Engineer: The target is a TonB C-terminal domain-containing protein from unclassified Deltaproteobacteria, possibly just one domain of it: MNRKPMTAALFALLTVSLLGTAAQADDLAQAIRSSVRSHQPAIAACYKAALAEQPTLEGKLVVRFVLGAGGETTDVQLENSTLGSVALEACVANLVEDWTFEDAGAPNGTVVSYPFVFKVDMELAQE

The starting nanobody, numbered sequentially along its chain, is: QVQLVETGGGLVQAGGSLRLSCAASGSISSIRPMGWFRQAPGKEREFVATIFRRVILTYYADSVKGRFTISRDNGKNMVYLQMHSLKPEDTAIYYCAATRGYLLTSPDDADYWGQGTQVTVSS

Structure prediction before any mutation:
């Protein structure tokens, strides 16, 4: 029996509240997106664990957080969720709380609302 | 080693209010959620509410939503359960619980338990 990989599809409709030009906002948004993508294996592990309990689980989770001067995340909270999975919500929120965004160069107090989109990648698995 | 000590239980009339407190001590830096469970006579221990220490996130059992509020004071390593509009069905031993994991909504999730405090709601 072939085992299919379960993956989180991260579609970044990122909102970032910035003090600056549109060009600086684009650079910051891309840096944040790149940093979140580097954590994709951990996010996928959250999803895999949640799928064991709810095999058809899909949806969107918007996590809001504030960046400190060193890029540390603070005030992490769920802004919006269509998941219906406490396990997935808690897993992702706690991962985000552990992240830092040092390379993004964000001003202290930058507010980020990052959408995580979860879709089941069905029938791709193989042995 | 983590120790959890509950206080604030007692007897109250239906419609009344109580506030439970849980003091945490020991090796608590790795604890993420803390919460409350309860066990009525002849029933299994069930989830009531959970709160996280670092993220702004709380969860409630459906039966207590809108009536109970969980809160924390990290400076004192305290977690509170404010109970309003109490019903006879809320009568139980209330247990504080904690875990090093990311989730605390089932008794099997808990790594640590307090000894419990009795709440009795008379009609």
């Amino acid at each position: 029996m072939n085992r299919k990989p379960m993956t989180a599809a991260l579609f970044a409709l990122l909102t970032v509240s910035l003090l600056g030009t549109a060009a600086q906002a684009d650079d910051l948004a891309q840096a944040i997106r790149s940093s979140v993508r580097s954590h994709q294996p951990a996010i996928a592990a959250c999803y895999k664990a949640a799928l064991a309990e709810q095999p058809t689980l899909e949806g969107k989770l918007v996590v809001r957080f504030v960046l400190g001067a060193g890029g540390e995340t603070t005030d992490v909270q769920l802004e919006n969720s269509t998941l219906g999975s406490v396990a997935l919500e808690a897993c992702v929120a706690n991962l985000v709380e552990d992240w830092t965004f040092e390379d993004a160069g964000a001003p202290n107090g930058t507010v980020v609302s990052y959408p995580f989109v979860f879709k089941v990648d069905m029938e791709l698995a193989q042995e | 080693q983590v120790q959890l000590v509950e206080t604030g239980g007692g007897l109250v009339q239906a419609g009344g209010s109580l506030r439970l407190s849980c003091a945490a001590s020991g090796s608590i830096s790795s604890i993420r959620p803390m919460g409350w469970f309860r066990q009525a006579p002849g029933k299994e221990r069930e989830f009531v509410a959970t709160i996280f220490r670092r993220v702004i996130l709380t969860y409630y059992a459906d039966s207590v939503k809108g009536r109970f509020t969980i809160s924390r004071d990290n400076g004192k390593n305290m977690v509170y359960l404010q109970m309003h509009s109490l019903k006879p069905e809320d009568t139980a031993i209330y247990y504080c619980a904690a875990t090093r994991g990311y989730l605390l909504t089932s008794p099997d999730d808990a790594d640590y338990w307090g000894q419990g405090t009795q709440v009795t709601v008379s009609s």

Analyst: All structures and binding effects here are computed predictions, not measurements.

Engineer: The first trial changes the binder's phenylalanine 52 to proline in CDR2 and leucine 103 to phenylalanine in CDR3. What happens?

Analyst: The pair is predicted to impair binding severely, leaving no reliable pose. Phe52 lay against the target's Ala90 and Asn94, and Leu103 against Val86 and Ala87, all helical residues. Proline may distort the loop, or the larger side chain at 103 may crowd the helix.

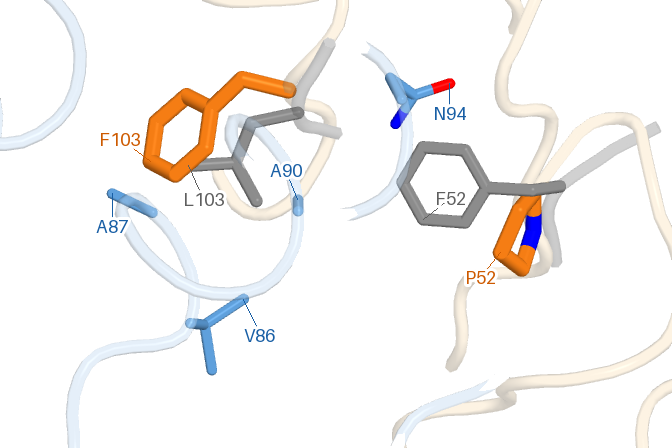
Phenylalanine 52 to proline and leucine 103 to phenylalanine, overlaid on the earlier pose near Val86, Ala87, Ala90 and Asn94, with old side chains gray, new ones orange and target residues blue. The close-ups each come from a single predicted structure, whose polar contacts are dashed; the text follows the consensus of the predictions, so the two can differ.

Engineer: What about methionine 34 to isoleucine, in CDR1?

Analyst: That is predicted to improve binding, so it becomes the current lead. Neither side chain makes lasting contact with the target, but the binder's Arg32 now rests against the target's Asn94. The branched isoleucine may help position CDR1 indirectly.

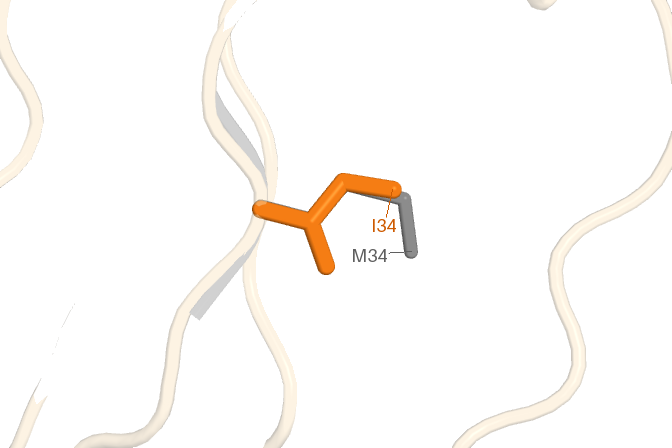
Methionine 34 to isoleucine, with no target residue near enough to draw.

Engineer: And tyrosine 59 to isoleucine in CDR2, with threonine 105 to isoleucine in CDR3?

Analyst: Together they are predicted to impair binding. Ile59 still touches the target's Val86 but cannot make tyrosine's hydrogen bond to Glu89. Position 105 only grazes Val86 either way. The binder's Val55 and Tyr102 gain some packing, while its Arg54 loses a salt bridge to Asp98 and Leu103 leaves Val86. The lost polar bonds may outweigh the gains.

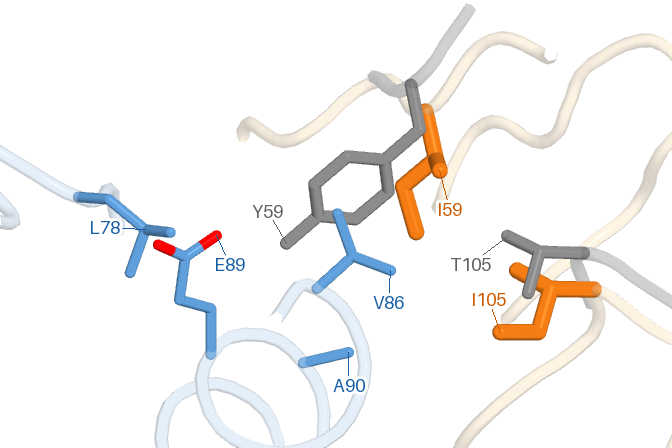
Tyrosine 59 to isoleucine and threonine 105 to isoleucine, with the target's Leu78, Val86, Glu89 and Ala90.

Engineer: How about valine 55 to arginine and tyrosine 59 to tryptophan, both in CDR2?

Analyst: They are predicted to impair binding sharply, and no dependable complex emerges. Val55 sat against the target's Val76 and Glu97, where a long, charged arginine may not fit. Tryptophan is bulkier than Tyr59 and lacks the hydroxyl that reached Glu89. Either edit could be responsible.

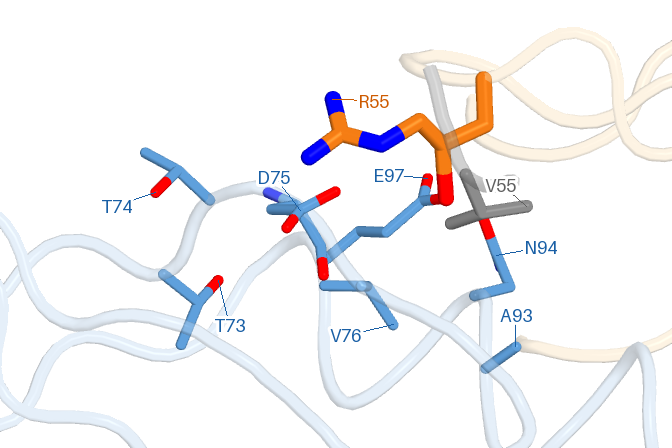
Valine 55 to arginine, near the target's Val76, Ala93, Asn94 and Glu97.

Engineer: Next is isoleucine 56 to asparagine in CDR2, with serine 106 to isoleucine in CDR3.

Analyst: This combination is predicted to impair binding. Asn56 keeps the backbone hydrogen bond to the target's Val76 and the contact with Gln77, but loses Asp75. Isoleucine may cover that stretch better, although the edit at 106, which has no stable target contact before or after, could also matter.

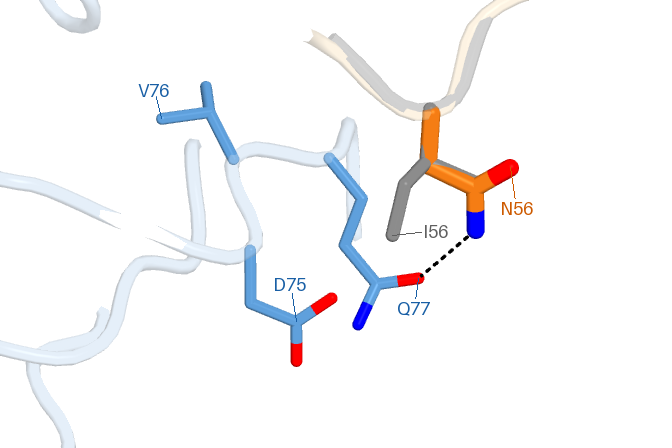
Isoleucine 56 to asparagine, beside the target's Asp75, Val76 and Gln77.

Engineer: What does tyrosine 102 to arginine, in CDR3, do alone?

Analyst: It is predicted to impair binding. Tyr102 lay against the target's Cys91 and Asn94. Arginine keeps Asn94 and adds a hydrogen bond involving the backbone, but gives up Cys91. The binder's Arg32 gains a salt bridge to Glu97, while its Phe52 loses Ala90 and Arg54 loses its bridge to Asp98. A flat ring probably suits this helix face better than a flexible, charged chain.

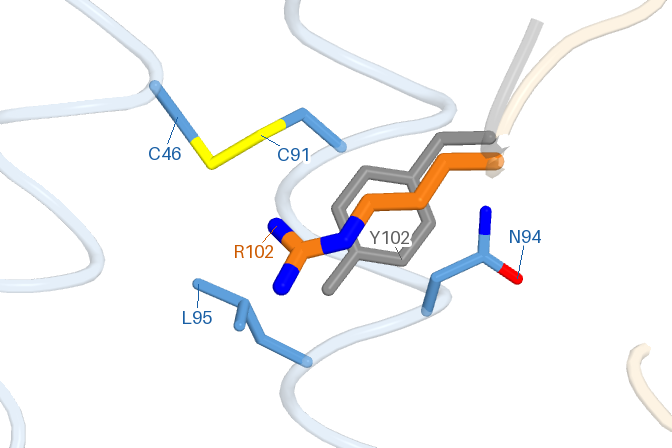
Tyrosine 102 to arginine, with the target's Cys46, Cys91, Asn94 and Leu95.

Engineer: What about phenylalanine 52 to glutamine, with threonine 99 to serine in CDR3?

Analyst: These edits are predicted to improve binding, and both join Ile34 in the current lead. Gln52 trades packing against the target's Ala90 and Asn94 for a hydrogen bond to Asn94, and the binder's Val55 picks up Ala93. Pairing two amides is a plausible gain, but Ser99 may contribute too, even though position 99 has no lasting target contact.

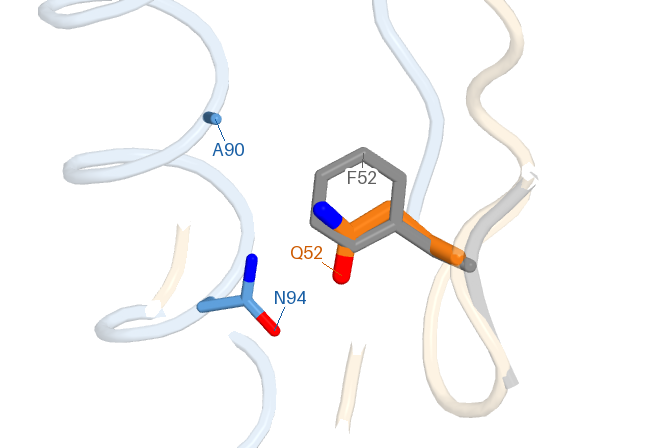
Phenylalanine 52 to glutamine, facing the target's Ala90 and Asn94.

Engineer: Then isoleucine 34 to methionine and glutamine 52 to phenylalanine?

Analyst: Restoring those starting residues is predicted to impair binding. Phe52 regains its packing on the target's Ala90 and Asn94 at the cost of the hydrogen bond, while position 34 stays out of steady contact. Ser99 alone therefore does not preserve the lead's predicted advantage.

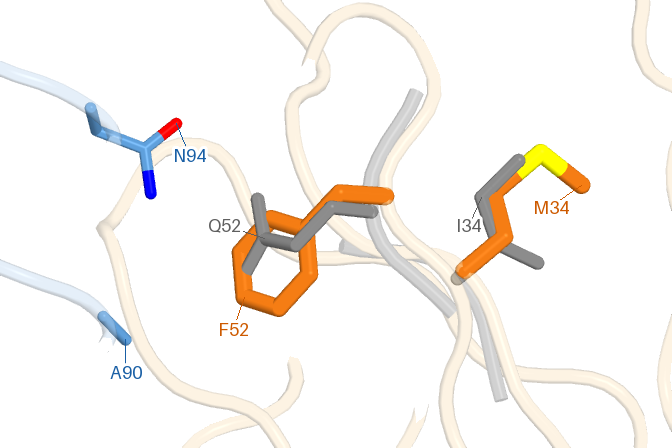
Glutamine 52 to phenylalanine and isoleucine 34 to methionine, with the target's Ala90 and Asn94.

Engineer: How do arginine 54 to proline, in CDR2, and tyrosine 102 to threonine fare?

Analyst: They are predicted to impair binding greatly, with no trustworthy placement on the target. Arg54 lay along the target's Glu97 and formed a salt bridge with Asp98, while Tyr102 covered Ala90, Cys91 and Asn94. Proline has no charge and threonine much less surface, so both footholds are probably weakened.

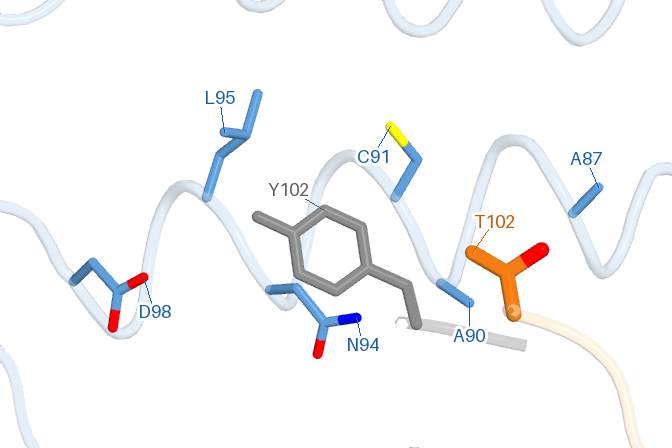
Tyrosine 102 to threonine, near the target's Ala90, Cys91, Asn94 and Leu95.

Engineer: And valine 55 to glycine with leucine 57 to methionine, in CDR2?

Analyst: This pair is predicted to impair binding heavily, leaving the pose uncertain. Val55 nestled among the target's Val76, Ala93 and Glu97, and Leu57 spanned Leu78 on a strand and Ala90 on the helix. Glycine removes a side chain and methionine is more flexible than leucine, so either could loosen this packing.

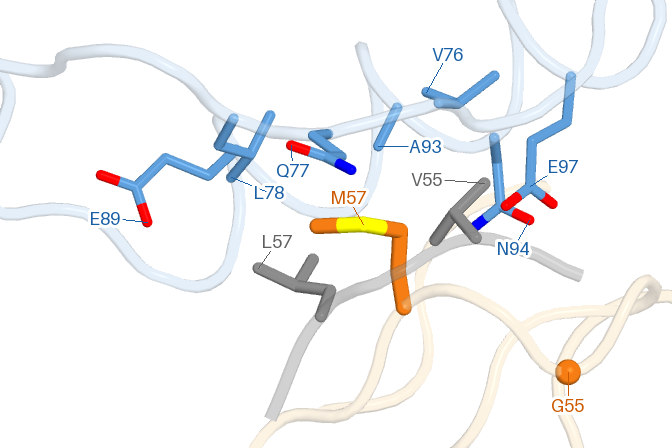
Valine 55 to glycine and leucine 57 to methionine, with the target's Val76, Leu78, Ala93 and Glu97.

Engineer: What about proline 33 to asparagine in CDR1, with serine 99 to isoleucine?

Analyst: That trial is predicted to impair binding. Neither position holds a contact with the target before or after, and the binder's Leu103 even gains Ala90. The contacts do not explain the result.

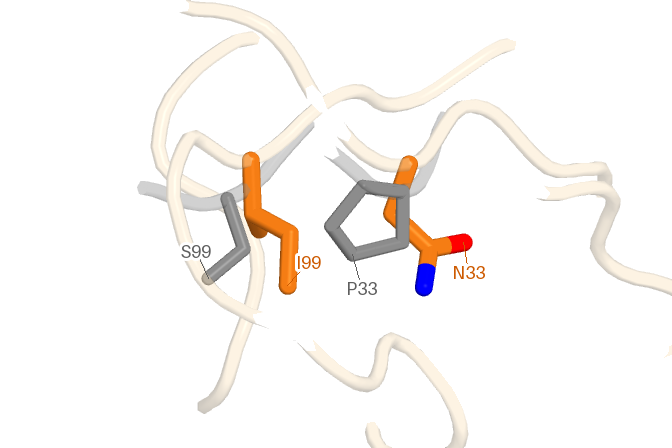
Proline 33 to asparagine and serine 99 to isoleucine, with no target residue close enough to show.

Engineer: Now glutamine 52 to phenylalanine, with isoleucine 56 to valine?

Analyst: The two are predicted to impair binding. Phe52 touches the target's Asn94 without hydrogen bonding to it. The shorter Val56 keeps Gln77 and the backbone bond to Val76 but, like asparagine, loses Asp75. A new hydrogen bond from the binder's Tyr102 to Asp98 apparently does not compensate.

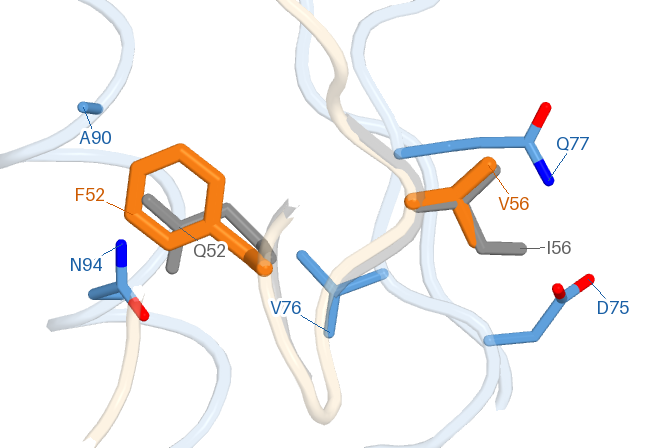
Isoleucine 56 to valine and glutamine 52 to phenylalanine, with the target's Asp75, Val76, Gln77, Ala90 and Asn94.

Engineer: What happens with arginine 32 to phenylalanine and proline 33 to valine, in CDR1?

Analyst: Those edits are predicted to improve binding, and the current lead takes on both. Arg32 had a hydrogen bond to the target's Asn94 and a salt bridge to Asp98, whereas Phe32 only brushes Asn94. Val33, like proline, makes no steady contact. However, the binder's Arg54 now hydrogen bonds to Asn94's side chain and backbone, and Thr105 settles against Val86. Removing a neighbouring positive charge may free Arg54 to sit better, though the edits' effects cannot be separated.

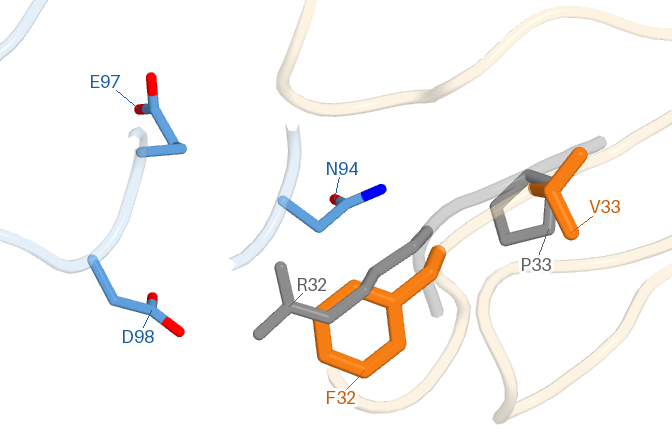
Arginine 32 to phenylalanine and proline 33 to valine, near the target's Asn94, Glu97 and Asp98.

Engineer: How about glutamine 52 to leucine and tyrosine 102 to leucine?

Analyst: They are predicted to impair binding drastically, and no convincing pose remains. Leucine cannot make Gln52's hydrogen bond to the target's Asn94, and it probably covers Ala90, Cys91 and Asn94 less well than Tyr102's ring.

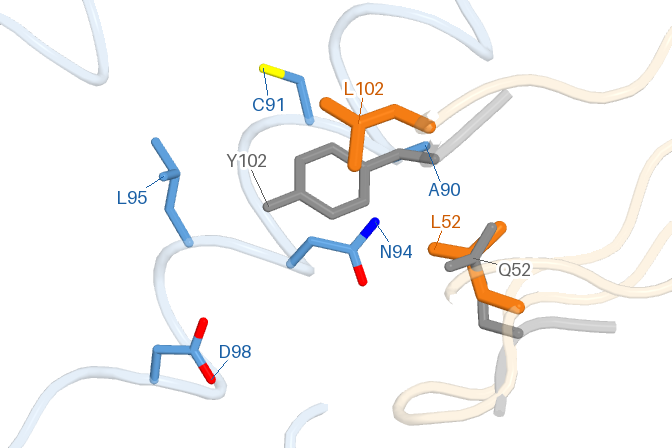
Glutamine 52 to leucine and tyrosine 102 to leucine, around the target's Ala90, Cys91 and Asn94.

Engineer: And tyrosine 102 to arginine by itself, on this lead?

Analyst: Here it is predicted to impair binding severely, more than before, with no reliable complex. This lead may depend more on the ring's packing against the target's Ala90, Cys91 and Asn94.

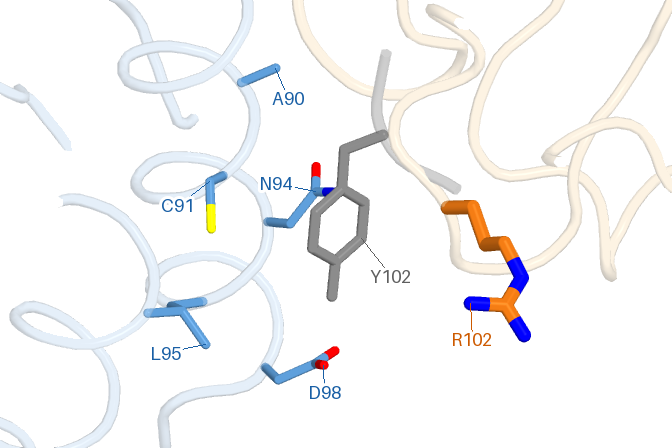
Tyrosine 102 to arginine, with the target's Ala90, Cys91, Asn94, Leu95 and Asp98.

Engineer: What about arginine 54 to asparagine with tyrosine 102 to leucine?

Analyst: That pairing is predicted to impair binding greatly, and its placement is unresolved. Arg54 engaged the target's Asn94, Glu97 and Asp98, and asparagine is shorter and cannot form the salt bridge. Tyr102's ring also disappears from the helix, so either loss could account for it.

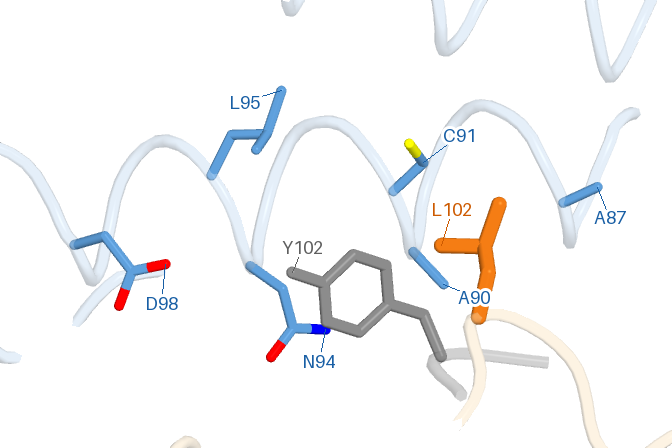
Tyrosine 102 to leucine, overlaid on the earlier pose near the target's Ala90, Cys91 and Asn94.

Engineer: Which design comes out best overall?

Analyst: The one carrying Phe32, Val33, Ile34, Gln52 and Ser99. It is predicted to bind far better than the start, with a confidently modelled interface.

Its sequence is: QVQLVETGGGLVQAGGSLRLSCAASGSISSIFVIGWFRQAPGKEREFVATIQRRVILTYYADSVKGRFTISRDNGKNMVYLQMHSLKPEDTAIYYCAASRGYLLTSPDDADYWGQGTQVTVSS

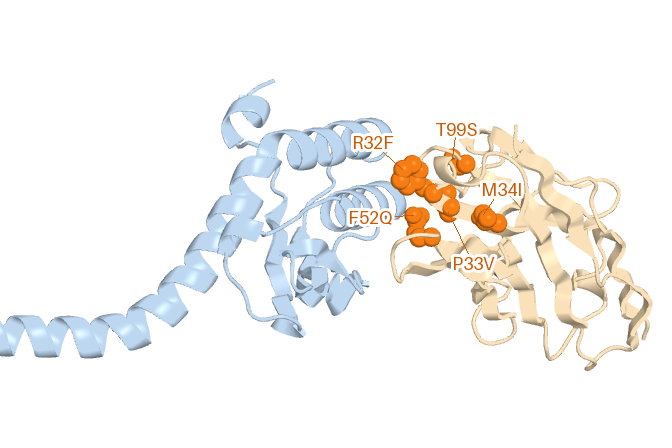
The whole final complex, with the target pale blue, the binder pale orange and side chains that differ from the start as orange spheres.

Engineer: So what does this target want from a binder?

Analyst: The predictions favor CDR2 and CDR3 covering the target's helix from Val86 to Asp98 and the neighbouring stretch from Asp75 to Leu78. Tyrosine at binder position 102, against Ala90, Cys91 and Asn94, has the most direct support. Polar partners appear useful too: Gln52 for Asn94, Arg54 for Asn94 and Asp98, and Tyr59 for Glu89.

Nonpolar Val55, Ile56, Leu57 and Leu103 supply packing, with Thr105 against Val86 and the backbone of Ile56 bonded to Val76. In CDR1, the predictions favor Ile34 and the Phe32 and Val33 pair, probably through indirect effects.

They argue against arginine at 102. Less certainly, because those edits came in pairs, they disfavor small aliphatic or polar residues there, proline at 52 or 54, nonpolar residues at 52, large size changes at 55, shorter side chains at 56, and losing Arg54's charge or Tyr59's hydroxyl.